User: A phenylalanine in a loop of this phage protein sits against two helices of a 65-residue minibinder. How do mutations to the binder affect that interface?

The target sequence: MNTNYNNNFDRELDWDSEIVKDSEYIILPAGLYQFTVEGYERAQHTPSPNNPNAKLPSCPKAIISIKIDANEGEKTLKHNLFLHSSVEGMLSAFFGAIGLKKKGEPLKMAWNQITGTTGVCKVVVKDSSNGNQYNEIKGMIYKEDVDIANVLNVSNPFTNEASQPTFNANTQPWNNGQGGF

The starting binder: SVLENHVMSLAHFNMKYLLSEEEQKQVAKLVKEKIKELQAQGLSDSEIYNIMKKFIQEQIAKLQQ

Predicted structure:
């Protein structure tokens, strides 16, 4: 469903008007994306009682709201983190991606510090059983492993002058990203 | 060249986390060929970089399931 009409002539609609244009639904192409943590909520994982292949027992989970501001548009994804030792590596990767954990060092998890942090995640495209597509976060990249200049949603280096915004602060008000005037 | 270095760095970083080693070799060859093709057309480095971002995304998408 990729029919996206440019709206050349905005007009009021009648109650009986025929509508054709579908809502925009953004699918990010597979790639690495910078994200911002917008928040999280605490919840409980409960495996289906009738699933004999349920491998993760009941445990707490965190539902992380991940915002990606890509060229295709803004997208929010949910990322589940299970508080169970069998999947501790996923917790470590998340905290490593946002810069709170270093490889090989222990971390006492500080959930009150995650909102507003940034990191880089691997986003993929999955097909549902109905043939619809959706995005899934497939992994997190430790901050020490990130080359931010090569993340797909970064600026084009050949249209920008310098990539050192802190050096330009002394010629503008401190708000150089929005210094405008 | 500076353009080639930036494009190859972009490709390698994304391929490292998304593609197998065999697939990375395949895409790297296509990327190098595409840059030369676009340079022969006389496009600016900025135009080529933007085209190559899309090209790299497309090659990765073809090789993802």
């Amino acid at each position: 469903m990729n029919t996206n009409y440019n709206n050349n002539f905005d007009r009021e609609l009648d109650w009986d008007s025929e509508i054709v244009k579908d809502s925009e639904y953004i699918i990010l192409p597979a790639g690495l994306y910078q994200f911002t943590v917008e928040g999280y909520e605490r919840a409980q994982h409960t495996p289906s009682p009738n699933n004999p292949n349920a491998k993760l027992p009941s445990c707490p989970k965190a539902i992380i709201s991940i915002k990606i501001d890509a060229n295709e548009g803004e997208k929010t994804l949910k990322h589940n983190l299970f508080l169970h030792s069998s999947v501790e590596g996923m917790l470590s990767a998340f905290f490593g991606a946002i810069g709170l954990k270093k490889k090989g060092e222990p971390l006492k998890m500080a959930w009150n510090q995650i909102t507003g942090t940034t990191g880089v995640c691997k986003v993929v495209v999955k097909d549902s059983s109905n043939g619809n597509q959706y995005n899934e976060i497939k992994g997190m990249i430790y901050k020490e492993d990130v080359d931010i200049a090569n993340v797909l949603n970064v600026s084009n280096p050949f249209t920008n002058e310098a990539s050192q915004p802190t050096f330009n602060a002394n010629t503008q008000p401190w708000n150089n990203g929005q210094g405008g005037f | 060249s500076v353009l080639e270095n930036h494009v190859m760095s972009l490709a390698h970083f994304n391929m490292k986390y998304l593609l197998s080693e065999e697939e990375q070799k395949q895409v790297a060859k296509l990327v190098k060929e595409k840059i030369k093709e676009l340079q022969a057309q006389g496009l600016s480095d900025s135009e080529i970089y933007n085209i190559m971002k899309k090209f790299i995304q497309e090659q990765i998408a073809k090789l993802q399931q």

Reply: That phenylalanine is the target's F158, surrounded by the binder's V2, L3 and H6 from helix 1 and D45, S46 and Y49 from helix 3. Further along, helix 1 lies against the target's N150, L152, L32 and I141. Every structure and binding change here is a computational prediction, not an experimental observation.

User: The first round is S to V at position 46. The serine touches the target's F158 and hydrogen-bonds to N156, partly through its own backbone. Is that favourable or unfavourable for binding?

Reply: Favourable, in the prediction. V46 gives up the side-chain hydrogen bond but keeps the backbone one and the F158 contact. A nonpolar branch probably suits the aromatic ring better than a hydroxyl does. V46 is carried forward.

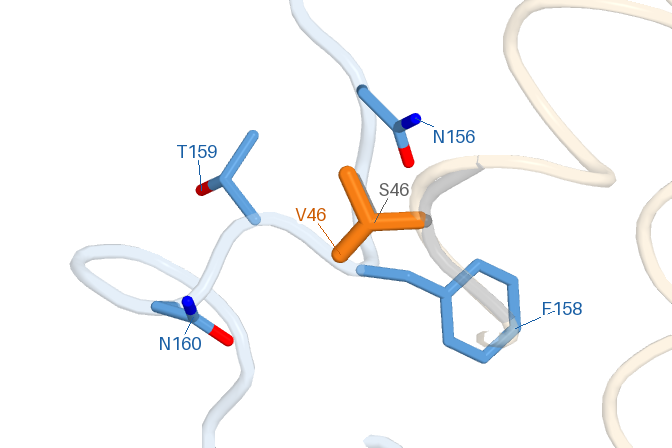
S to V at position 46 near the target's N156, F158 and T159, with the old side chain gray, the new one orange and target residues blue. These views use one predicted model apiece and draw its polar contacts as dashes; the discussion ignores those that don't recur across predictions.

User: Next come M to E at position 8, H to R at 12 and Y to F at 17. Only Y17 has steady contacts, resting on the target's L32 and I141 with a backbone hydrogen bond to K122. Does this weaken binding?

Reply: No, predicted binding looks about the same. E8 and R12 stay clear of the target, while F17 lies against L32, I141 and K122 without the hydrogen bond. The tyrosine hydroxyl seems dispensable, though the other mutations could mask an effect. None is kept.

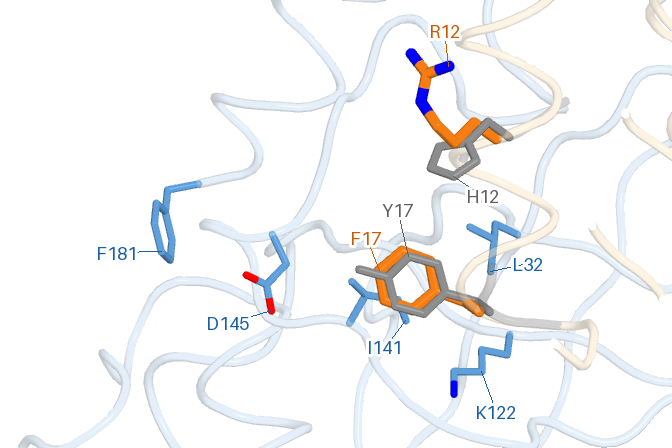
Y to F at position 17 and H to R at 12, with the target's L32, K122 and I141.

User: Briefly, what about L to M at position 18, where the leucine touches the target's G31 and K122?

Reply: It is predicted to improve binding. M18 keeps both contacts and adds the target's A30 and L32, probably because a longer, flexible side chain can settle along that surface. It joins the best design so far.

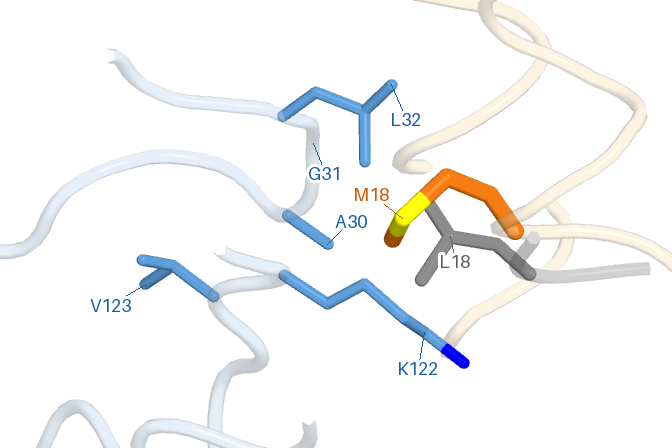
L to M at position 18, with the target's A30, G31, L32 and K122.

User: K53, in helix 3, currently leans on the target's L152. Is K to E at position 53 favourable or unfavourable?

Reply: Strongly unfavourable in the model, which finds no convincing bound arrangement. Glutamate offers less hydrocarbon to the leucine and may bring negative charge close to backbone carbonyl oxygens. K53 stays.

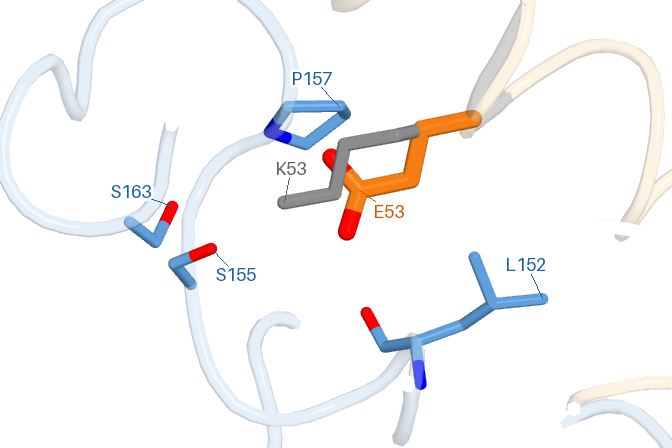
K to E at position 53, overlaid on the earlier pose near the target's L152, S155 and P157.

User: The next round pairs S to P at position 9 with N to D at 50. S9 only grazes the target's N150, and N50 has no steady contact at this stage. Does the pair weaken binding?

Reply: Yes, it is predicted to. P9 still just brushes N150, and D50 gains a hydrogen bond to the target's N156, so the contacts do not explain the loss. Proline may disturb helix 1, but this round cannot separate the mutations. Both are set aside.

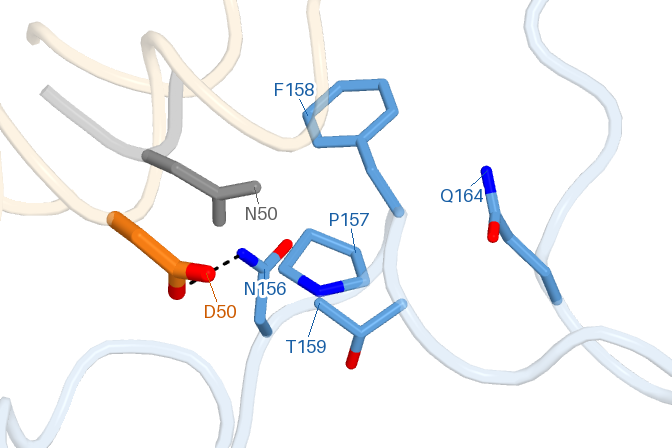
N to D at position 50, with the target's N156, P157 and F158.

User: L10 lies against the target's N150 and L152. In short, what does L to K at position 10 do?

Reply: It badly impairs predicted binding, and no reliable pose emerges. The likely cost is putting a charge where a nonpolar side chain covers the target. L10 stays.

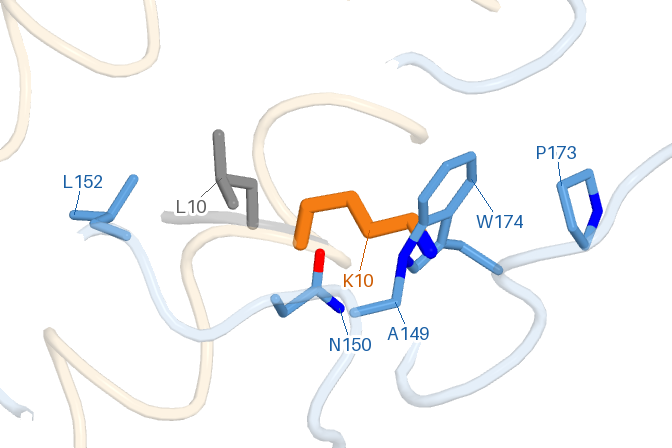
L to K at position 10, overlaid on the earlier pose near the target's N150 and L152.

User: Now H to L at position 12, K to M at 53 and Q to S at 57. H12 has no steady contact, K53 touches the target's L152, and Q57 touches P29 and L152. Favourable or unfavourable?

Reply: Favourable, by a large predicted margin. L12 stays off the target, M53 rests on L152, and S57 hydrogen-bonds to the backbone of A30. The binder's N14 also gains a hydrogen bond to the target's L32 backbone, while its M18 and Q64 lose touch with A30. The small serine may let the helices seat differently, but no single mutation can take the credit. All three are carried forward.

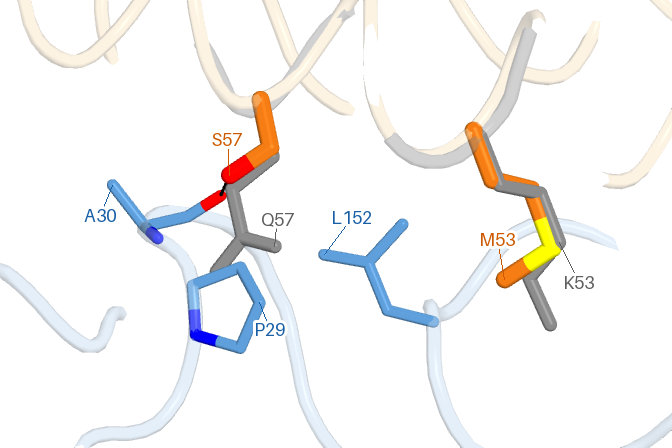
Q to S at position 57 and K to M at 53, with the target's P29, A30 and L152.

User: Take S to N at position 9 with N to V at 14. S9 skims the target's N150, while N14 touches L32 and hydrogen-bonds to the backbones of L32 and N150. Do they weaken binding?

Reply: Yes, severely in the prediction, leaving no trustworthy complex. Valine's side chain cannot make those hydrogen bonds, which makes it the likelier cause, although N9 may contribute. Neither is kept.

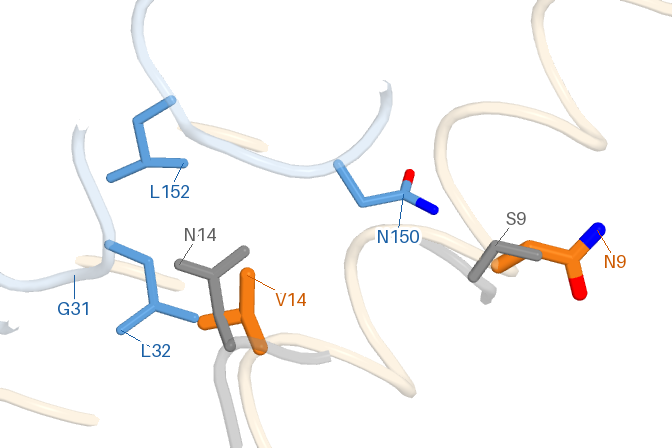
N to V at position 14 and S to N at 9, overlaid on the earlier pose near the target's L32, N150 and L152.

User: N50 now hydrogen-bonds to the target's N156, and M53 rests on L152. Briefly, N to D at position 50 with M to K at 53?

Reply: Predicted binding improves. D50 keeps the bond to N156, and K53 donates hydrogen bonds to the backbones of the target's L152 and V154, while the binder's Y17 loses some packing against K122. Lysine's amine suits carbonyl oxygens, and an aspartate one helical turn away might steady it, though neither mutation is isolated. The result also suggests that proline was the trouble when D50 appeared before. Both enter the best design so far.

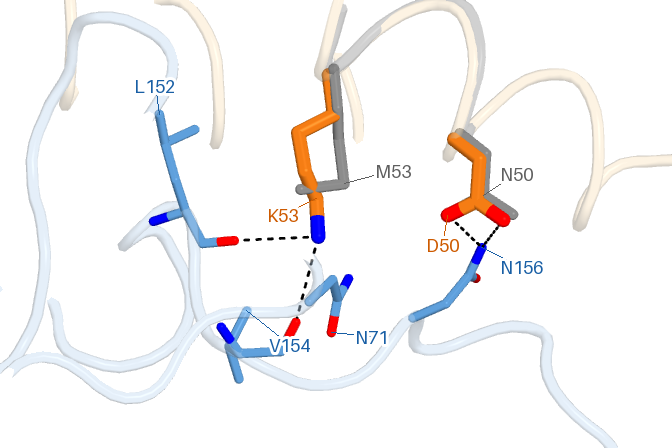
M to K at position 53 and N to D at 50, with the target's L152, V154 and N156.

User: Y17 sits on the target's L32 and I141, with its backbone hydrogen bond to K122. Is Y to W at position 17 favourable or unfavourable?

Reply: Neither; it looks neutral in the model. W17 keeps those interactions and also reaches the target's D145. There seems to be room for a larger ring, but no clear reward. Y17 stays.

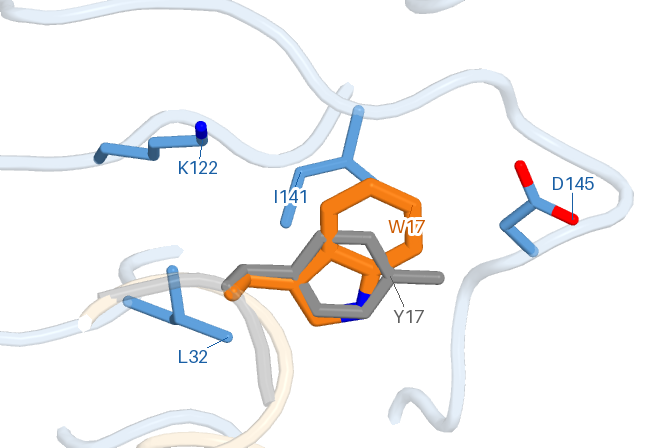
Y to W at position 17, with the target's L32, K122, I141 and D145.

User: This round has M to A at position 18 and K to E at 53. M18 covers the target's G31, L32 and K122, and K53 bonds to the L152 and V154 backbones. Does that weaken binding?

Reply: Yes, the predicted loss is large, and the binder adopts a different pose. A18 makes backbone hydrogen bonds with the target's S48 and N51, while E53 has no steady partner. The new bonds probably just reflect displacement from the original site. E53 already fared badly alone, so alanine's share is unclear. Both are discarded.

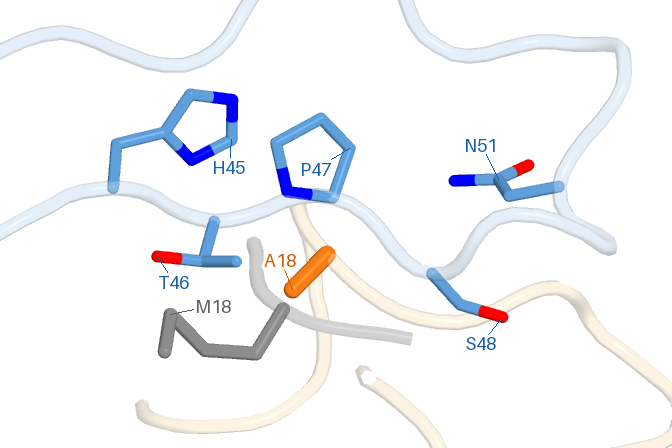
M to A at position 18, with the old binder overlaid on the new pose near the target's P47, S48 and N51.

User: N14 bonds to the backbones of the target's L32 and N150 and touches L32 and L152. In brief, N to D at position 14?

Reply: It sharply impairs predicted binding, with no dependable pose. Aspartate has nearly the same shape as asparagine, but it is charged and cannot donate a side-chain hydrogen bond. Valine cannot donate one either, so both results point to a need for the amide. N14 stays.

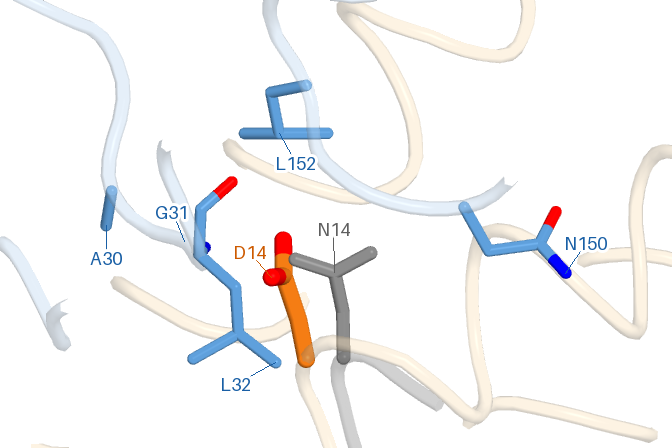
N to D at position 14, overlaid on the earlier pose near the target's L32, N150 and L152.

User: What about Y to L at position 17, where the ring meets the target's L32 and I141 and the backbone bond goes to K122? Favourable or unfavourable?

Reply: Very unfavourable, as computed. L17 keeps the same partners, so the contacts alone do not account for it. Since phenylalanine and tryptophan are both tolerated, a broad aromatic face probably fills this spot in a way leucine cannot. Y17 is retained.

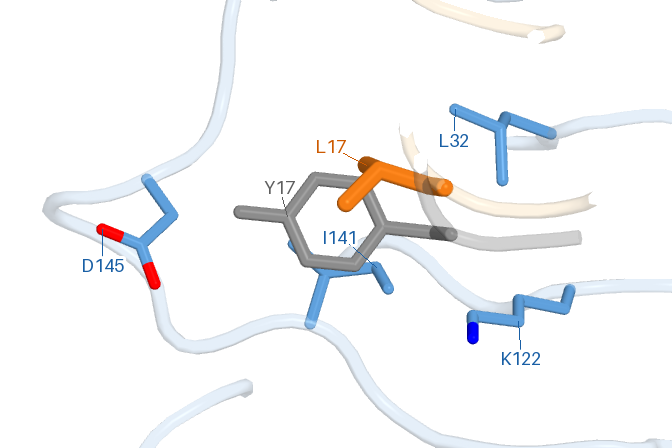
Y to L at position 17, with the target's L32, K122 and I141.

User: Consider M to A at position 18, D to E at 50 and S to K at 57. M18 touches the target's G31, L32 and K122, D50 bonds to N156, and S57 bonds to the A30 backbone. Do these weaken binding?

Reply: Yes, greatly in the model, which cannot place the binder with confidence. Alanine removes packing surface, glutamate may overshoot N156, and lysine may crowd A30. Any of these could be responsible, and none is carried forward.

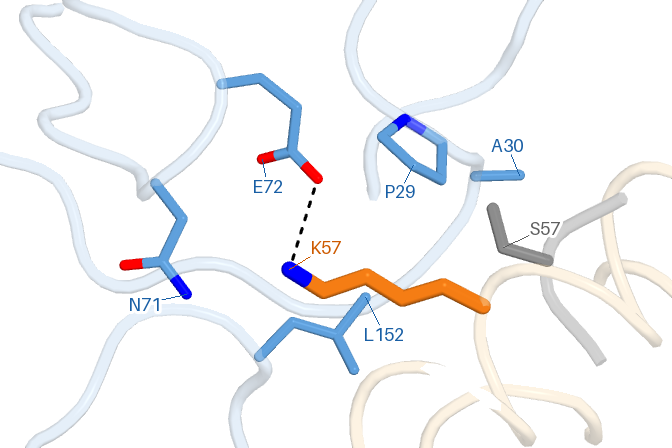
S to K at position 57, with the target's P29, A30 and N71.

User: Briefly, L to I at position 3, where the leucine touches the target's F158?

Reply: No clear effect is predicted. I3 touches F158 too, so either nonpolar shape appears to serve. L3 stays.

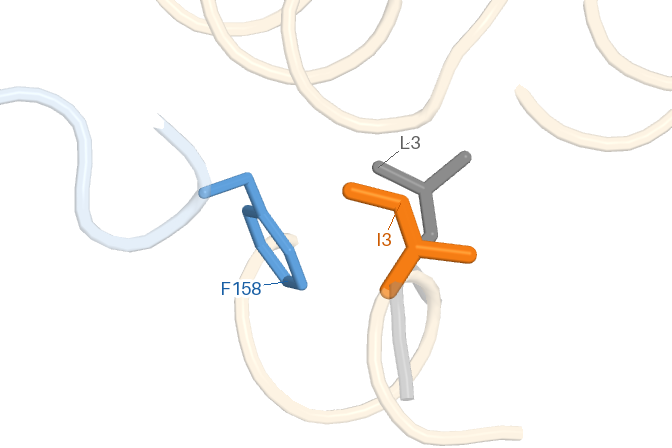
L to I at position 3, beside the target's F158.

User: Which design comes out best overall, and what does this target want from a binder?

Reply: The best is the ninth-round design, with a confidently modelled interface and far better predicted binding than the start. It carries L12, M18, V46, D50 and S57, with the original K53 restored.

Its sequence: SVLENHVMSLALFNMKYMLSEEEQKQVAKLVKEKIKELQAQGLSDVEIYDIMKKFISEQIAKLQQ

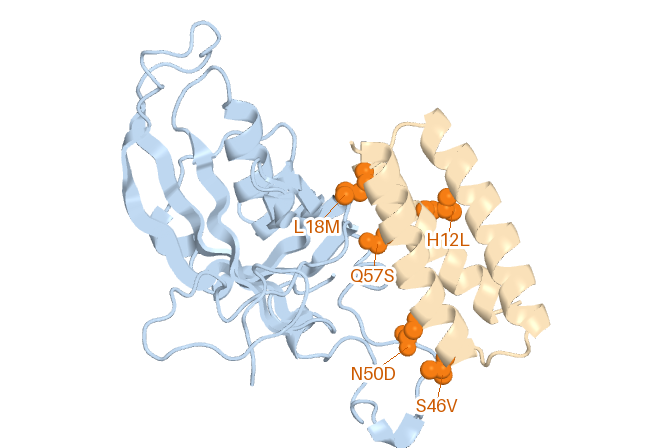
The whole final complex, with the target pale blue, the binder pale orange and side chains that differ from the start as orange spheres.

The predictions favour a largely nonpolar cradle for the target's F158, built from the binder's V2, L3, H6, V46 and Y49, with D45 alongside. Along helix 1, they favour leucine at 10 against the target's N150, an aromatic ring at 17 over L32 and I141, and methionine at 18 along G31, L32 and K122. The binder's F13 also covers L32 and V146, but is never varied.

The polar contacts go mostly to the target's backbone, from the binder's N14 to L32 and N150, K53 to L152 and V154, and S57 to A30, while D50 meets N156. Support for S57 and D50 comes only from combined mutations, as does support for L12, which makes no steady contact.

The predictions argue against an acid at binder position 14 or 53, lysine at 10 and leucine at 17. Less certainly, since other mutations accompany them, they also disfavour proline at 9, valine at 14 and alanine at 18.